A lone phenylalanine is the only aromatic residue in a largely helical site on the NadR/Ttd14 AAA domain-containing protein, a surface otherwise rich in alanines and charged side chains. The binder designed against it is an 81-residue, three-helix minibinder. All structures and outcomes here come from predictions of the interface, and none from measurement.

Target sequence: MACPLKRELAALTPSDRLHVITGGPGSGKSTLIDALAAVGVATSEEVGRRIIREQVAAGENALPWGDQRRFAKLMLAGETAAHAFALERGETVLLDRGVPDVAGFLRVSGIAVPPVLDRAARTNRYNRRVFLAPFWADIFTEDAERKQSMQLAAATEAIMRATYAEYGYTIVELPRAPVAERVAFVLDHLNAAG

Starting binder: MSEEERREGIEILDELVYELRRAKDYLFREVEKNIEDEDDREMAEAYIRAVLSTILYYSMKKRGLNSEEDYSYFVSRLFKR

The two are predicted to dock like this:
């Protein structure tokens, strides 16, 4: 059994109120976050999705399918801001991804994690326990595009799991269950921490 | 939301975006002037964008203006050169 004294002492910092959900696409993460917000949990928006909307609207190409290095810089700035904003709320906040997700994105893209991002991931801390929304395999299809998308989703999950572990977080895997059960699971963990 | 509330919200956001763009242009000029390293300049600009985007997002949300059409309009006014 891991030493509970170390965990108890670490639970006294303000960053312990910041709880991350990570995972790949096709994991039900957005549905879960919406359901948690509906029952009163403070949540943050997904930085990557906001950046994509802004880049498309502005006619710029700092996108996951465009200039990936610029996209990662925008993600890093956005996740750092989301972290700072969440800290100032003074309450438990459920964050849709975190700074380590930016490192994971670069790894999915085959790009080395630059020192500025590595430092940001080590300094902008969250609760030591990070929720992971596991990939849900749906009906297998022989469509090459759908198969490629499922493979990318699974690879993204694996990389996020490894990336968060590398930065010292403990993964808490969400059950592969209906959204109501996932909500109860998360609330139980949030109440125990708070 | 009433038509009057929507019109008032758009007027407020037009004023806000005008001022945010002026601030962006000033800060980007100062970044270019004072920061020699290209990567450092790009990161500084990314942080400036993050702050401005956050202000715009919450101001739109506060006024119930969350359609993709409205968002595209204001984002273009703020960021498109």
């Amino acid at each position: 059994m891991a030493c509970p004294l170390k965990r108890e002492l670490a639970a006294l910092t303000p960053s312990d109120r910041l709880h991350v959900i990570t995972g790949g696409p096709g994991s039900g993460k957005s549905t879960l976050i919406d359901a948690l917000a509906a029952v009163g949990v403070a949540t943050s928006e997904e930085v990557g999705r906001r950046i994509i909307r802004e880049q498309v609207a502005a006619g710029e190409n700092a996108l996951p399918w465009g200039d990936q290095r610029r996209f990662a810089k925008l993600m890093l700035a956005g996740e750092t801001a989301a972290h700072a904003f969440a800290l100032e709320r003074g309450e438990t906040v459920l964050l849709d991804r975190g700074v380590p997700d930016v490192a994971g994105f670069l790894r999915v893209s085959g790009i080395a994690v630059p020192p500025v991002l590595d430092r940001a991931a080590r300094t902008n801390r969250y609760n030591r326990r990070v929720f992971l929304a596991p990939f849900w395999a749906d009906i297998f299809t022989e469509d090459a595009e759908r198969k490629q998308s499922m493979q990318l989703a699974a690879a993204t999950e694996a990389i996020m799991r490894a990336t968060y572990a590398e930065y010292g977080y403990t993964i808490v895997e969400l059950p592969r269950a209906p959204v109501a059960e996932r909500v109860a699971f998360v609330l139980d963990h949030l109440n125990a921490a708070g | 939301m009433s038509e009057e509330e929507r019109r008032e919200g758009i007027e407020i956001l037009d004023e806000l975006v005008y001022e945010l763009r002026r601030a962006k242009d000033y800060l980007f000029r100062e970044v270019e002037k004072n920061i020699e390293d290209e990567d450092d300049r790009e990161m500084a600009e990314a942080y400036i964008r993050a702050v401005l985007s956050t202000i715009l997002y919450y101001s739109m949300k506060k006024r119930g203006l969350n359609s993709e059409e409205d968002y595209s309009y204001f984002v273009s006014r703020l960021f498109k050169r």

Each step makes substitutions in the template, meaning the best binder so far.

Q: Binder L52, in helix 2, has no lasting target contact, while V75, in helix 3, rests against target E54 and A57. What does L52A + V75A do?

A: Predicted binding is stronger, and this becomes the template. A52 still makes no contact, and A75 only grazes valine's partners. Elsewhere, binder M43 meets target A77, binder I55 meets target F85, and binder S53 hydrogen-bonds to target R50. Smaller side chains may let the helices settle closer, though either substitution could be responsible.

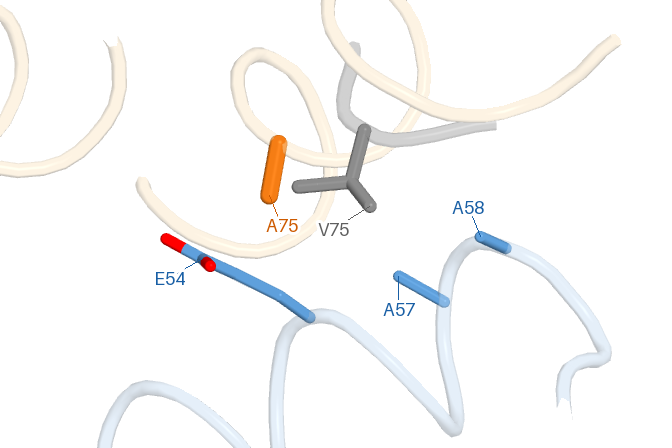
V75A beside target E54, A57 and A58, with the old side chain gray, the new one orange and target residues blue. The close-ups each come from a single predicted structure, whose polar contacts are dashed; only those that persist from model to model count as bonds in the text.

Q: Binder K61, in helix 2, hydrogen-bonds to the backbone of target T43. Binder Y71, in helix 3, lies against target R50, R53 and E54, hydrogen-bonding to the glutamate. How does K61Q + Y71K fare?

A: The variant is far less likely to bind, by the model, which cannot place it reliably. Lysine might be repelled by the target's arginines, but there are no dependable contacts to check.

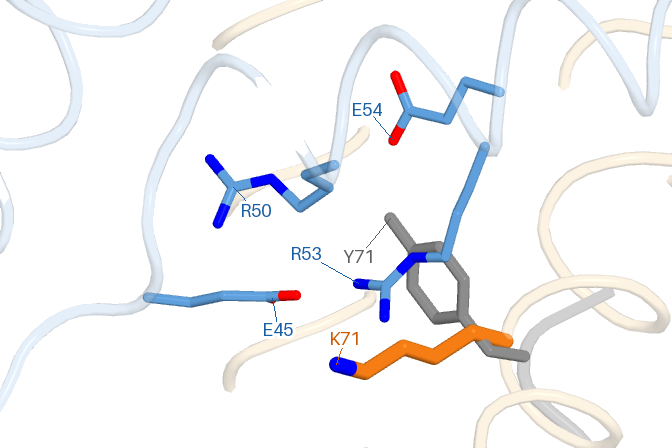
Y71K, overlaid on the template's pose, near target E45, R50, R53 and E54.

Q: Early in helix 2, binder D39 forms a salt bridge with target K73, and binder A46 touches target L74. What follows from D39Q + A46L?

A: This is a much poorer predicted binder. No trustworthy arrangement emerges, so lost charge and crowding by leucine remain guesses.

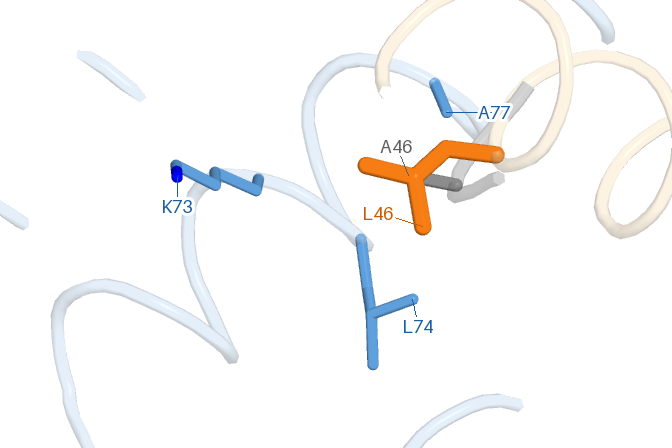
A46L with target K73, L74 and A77.

Q: Further along helix 2, binder Y57 contacts target E45 and R50, and binder Y58 leans on target F85. What about Y57Q + Y58E?

A: The modelled interface improves, and both substitutions enter the template. Q57 stays against target E45 and hydrogen-bonds to target R50, while E58 just brushes target R89. Binder K61 gains a salt bridge with target E45, although binder S53 and T54 lose hydrogen bonds to target R50. Flexible polar groups may suit this charged patch better than two rings.

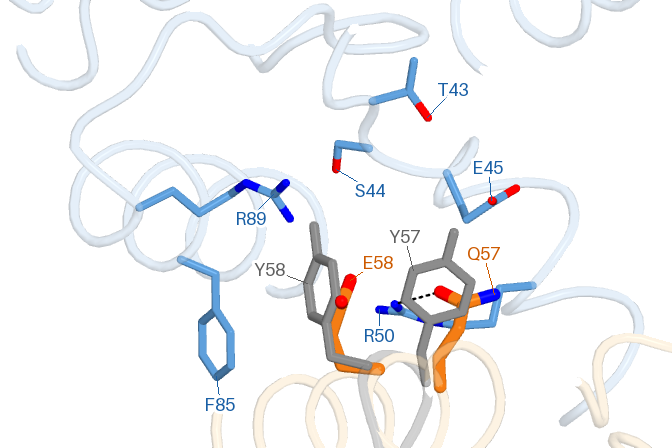
Y57Q + Y58E among target E45, R50, F85 and R89.

Q: Binder D39 still pairs with target K73, and binder A46 with target L74. How does D39E + A46I compare?

A: Predicted binding is much weaker. E39 keeps the charge but loses the salt bridge, I46 presses on target K73 and L74, and binder M43 leaves target L76. Isoleucine's bulk may disturb this end of the helix.

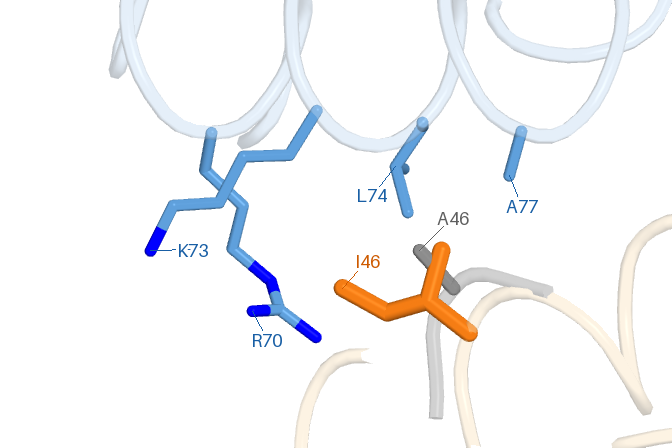
A46I near target R70, K73, L74 and A77.

Q: Midway along helix 2, binder A50 sits on target A77, and binder T54 on target F85. What comes of A50N + T54Q?

A: The modelled interface deteriorates sharply. N50 contacts target G78 and hydrogen-bonds to target R50, which loses its contacts with binder S53 and Q57. Q54 remains against target F85. Asparagine may be too large here, or may divert the arginine.

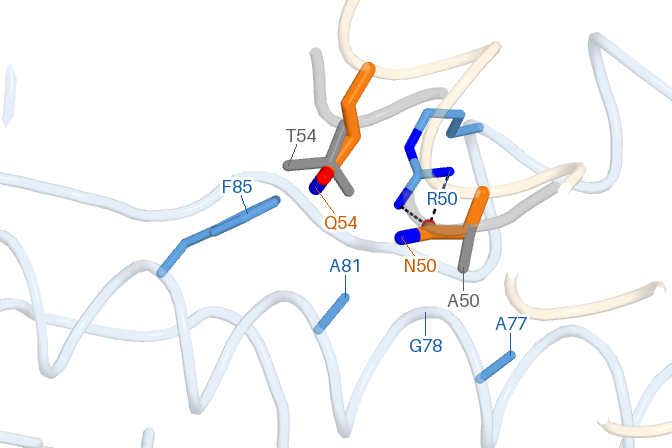
A50N + T54Q with target R50, A77, G78 and F85.

Q: Binder A46 touches target L74, and binder E58 scarcely reaches target R89. What does A46Y + E58D bring?

A: A far weaker binder is expected. Y46 hydrogen-bonds to target R70 and lies against target K73 and L74, while D58 has no regular partner. Binder Y47 shifts from target A77 to A81, suggesting that the added ring displaces the helix.

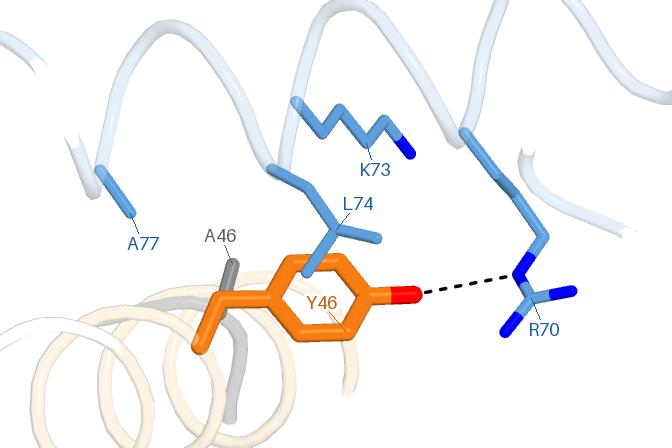
A46Y beside target R70, K73, L74 and A77.

Q: Binder A50 rests on target A77, and binder Y71 spans target R50, R53 and E54. How does A50E + Y71W turn out?

A: By the model, binding is much less likely. E50 forms a salt bridge with target R50 and touches target G78. W71 contacts target R53 and E54, hydrogen-bonding to the former's backbone. Binder S53 again loses target R50, hinting that a larger residue at position 50 unsettles its neighbours, though tryptophan may contribute.

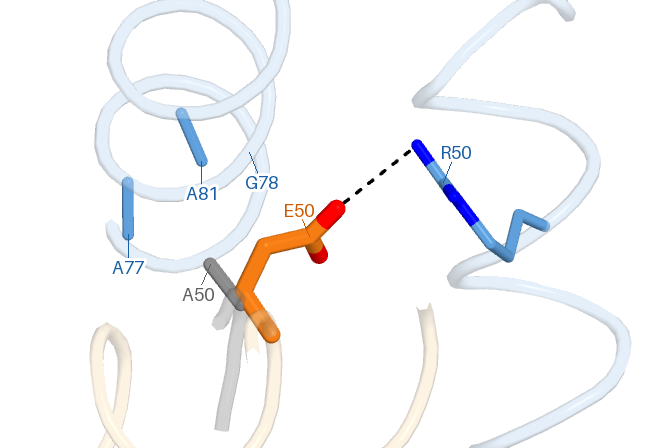
A50E near target R50, A77, G78 and A81.

Q: Binder E32, in helix 1, has no consistent target partner, while D39 bridges to target K73. What is the effect of E32V + D39E?

A: Predicted binding is about unchanged, and the template stays. V32 remains out of contact, and E39 keeps the salt bridge. Glutamate thus seems tolerable, pointing to isoleucine as the likelier problem in D39E + A46I.

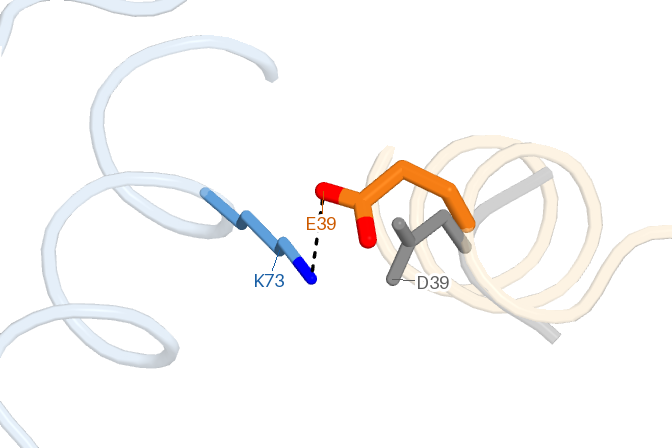
D39E beside target K73.

Q: Binder S53 touches target R50 and hydrogen-bonds to target E54. Binder K80, in the terminal loop, lies on target A58. What happens with S53Q + K80I?

A: The result is a far poorer predicted binder. Q53 hydrogen-bonds to both of serine's partners, while I80 loses contact. Binder E58 gains a salt bridge, but binder R49 and K61 lose theirs, and binder A46 leaves target L74. Accommodating the longer glutamine may cost contacts along the helix.

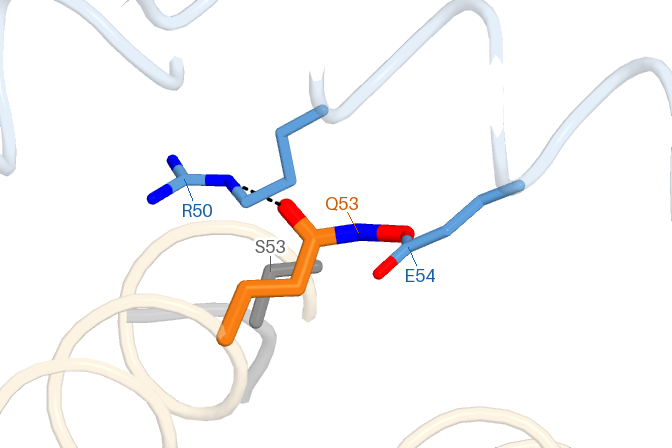
S53Q with target R50 and E54.

Q: Binder R49, in helix 2, forms a salt bridge with target E60, and binder K80 contacts target A58. Where does R49I + K80R lead?

A: Predicted binding is weaker. I49 meets target L74, and R80 only skims target A58. Binder R81 takes over pairing with target E60, while binder K61 loses its bridge to target E45. The new hydrophobic contact apparently does not repay the rearranged charges.

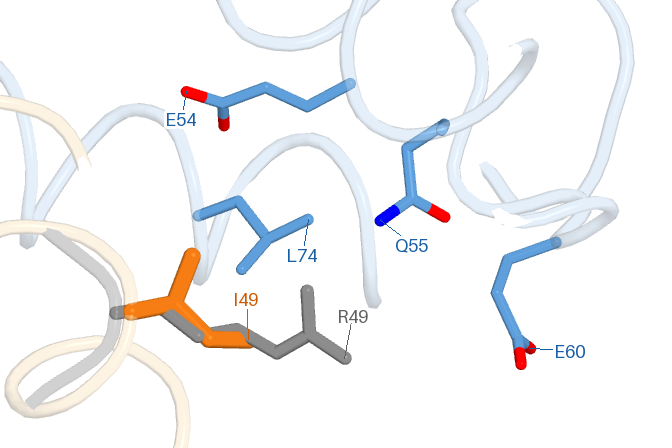
R49I among target E54, Q55, E60 and L74.

Q: Binder T54 touches target F85, while binder Y71 covers target R50, R53 and E54. How does T54Q + Y71Q do?

A: A stronger binder is expected, and it becomes the template. Q54 hydrogen-bonds to target R50 and lies along target A82 and F85, Q71 hydrogen-bonds to target R53, and binder E58 bridges to target R89. Glutamine's amide oxygen plausibly suits both arginines, although neither substitution is tested alone. A50N now looks the likelier liability in A50N + T54Q.

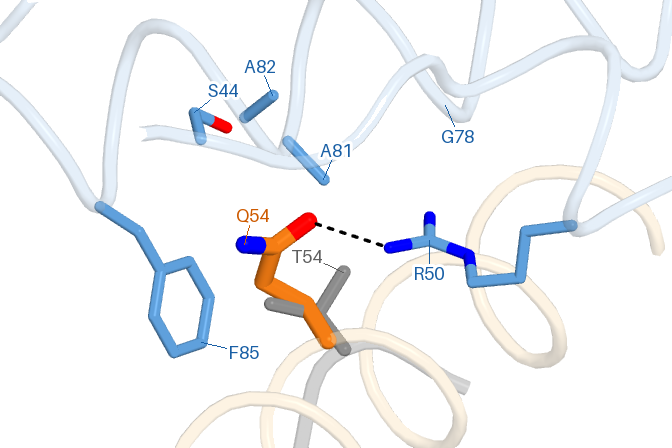
T54Q near target R50, A81, A82 and F85.

Q: Binder Q71 hydrogen-bonds to target R53, while binder R81, at the chain's end, has no persistent contact. What does Q71K + R81K do?

A: Binding becomes far less likely, by the model, and no reliable placement is found. Both variants with lysine at position 71 behave this way, consistent with repulsion from target R53.

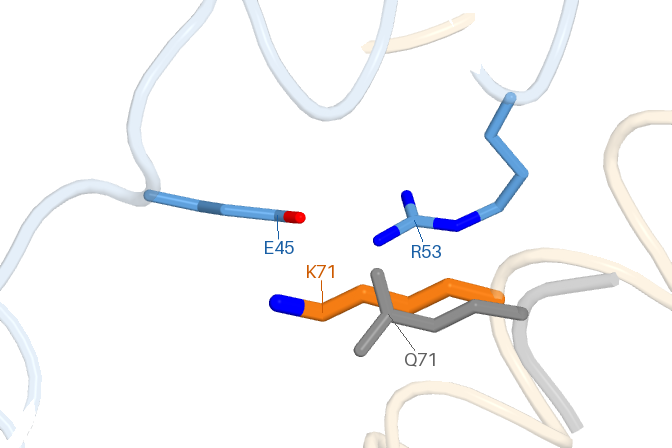
Q71K, overlaid on the template's pose, with target E45 and R53.

Q: Binder M43, in helix 2, nestles against target K73 and L76, and binder F79, in helix 3, against target E54. What about M43V + F79K?

A: The modelled interface deteriorates greatly. V43 loses touch with the target, and K79 contacts target A58 instead of E54. Binder D39, A46 and Y47 lose target K73, L74 and A77, respectively. Methionine's reach may anchor this stretch, though losing the phenylalanine could also matter.

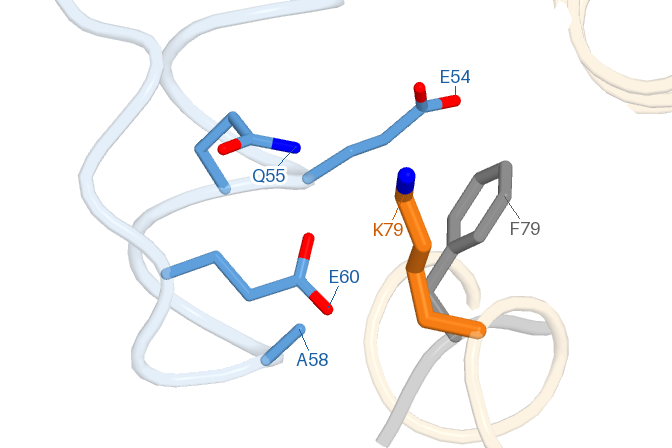
F79K beside target E54, Q55, A58 and E60.

Q: Binder A46 contacts target L74, and binder S72, in helix 3, grazes target R53. How does A46V + S72E compare?

A: Predicted binding holds roughly level, so the template is retained. V46 touches target L74 and A77, and E72 rests on target R53. Binder E42 gains a salt bridge to target R70 as binder D39 loses its own to target K73. Valine seems small enough for gains and losses to balance.

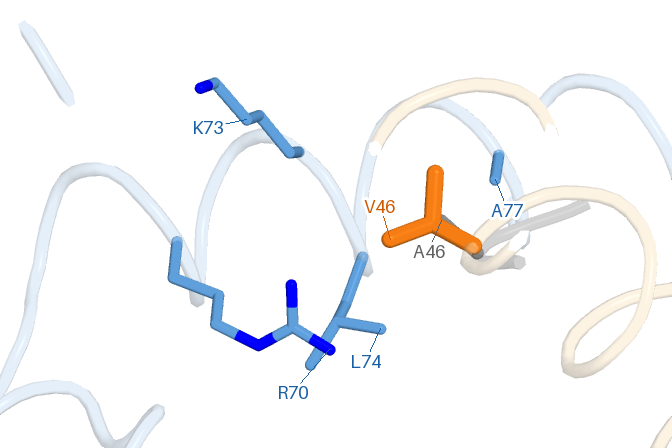
A46V with target R70, K73, L74 and A77.

The best design overall carries L52A + T54Q + Y57Q + Y58E + Y71Q + V75A. It is a far better predicted binder than the start, with a confidently modelled interface.

Final binder: MSEEERREGIEILDELVYELRRAKDYLFREVEKNIEDEDDREMAEAYIRAVASQILQESMKKRGLNSEEDQSYFASRLFKR

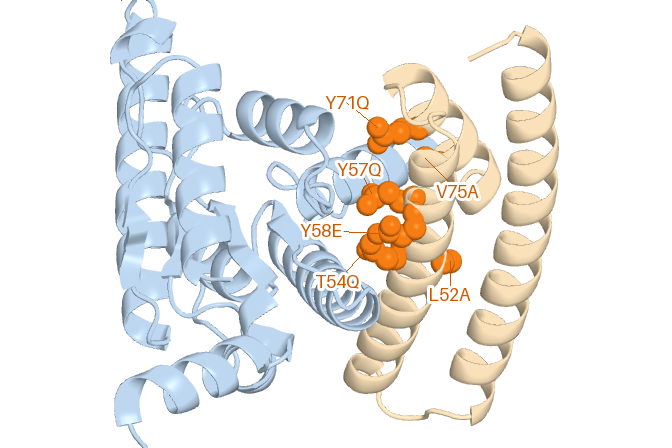
The final complex, with the target pale blue, the binder pale orange and side chains that differ from the start as orange spheres.

The predictions favor an interface carried by binder helix 2, with small residues at its centre: alanine or valine at 46, alanine at 50 and serine at 53. Around them, binder M43, Y47 and I55 supply hydrophobic surface for target L76, A77 and F85. Glutamines at binder positions 54 and 57, and at 71 in helix 3, suit target R50 and R53, with a compact alanine nearby at binder position 75. Complementary charges complete the fit: acids at binder positions 39 and 58 for target K73 and R89, and binder R49 for target E60.

The predictions disfavor anything larger than valine at binder position 46, longer polar residues at 50 or 53, and lysine at 71. Shortening binder M43 or replacing binder R49 or F79 also looks risky. Because every substitution comes paired with another, these preferences remain inferences.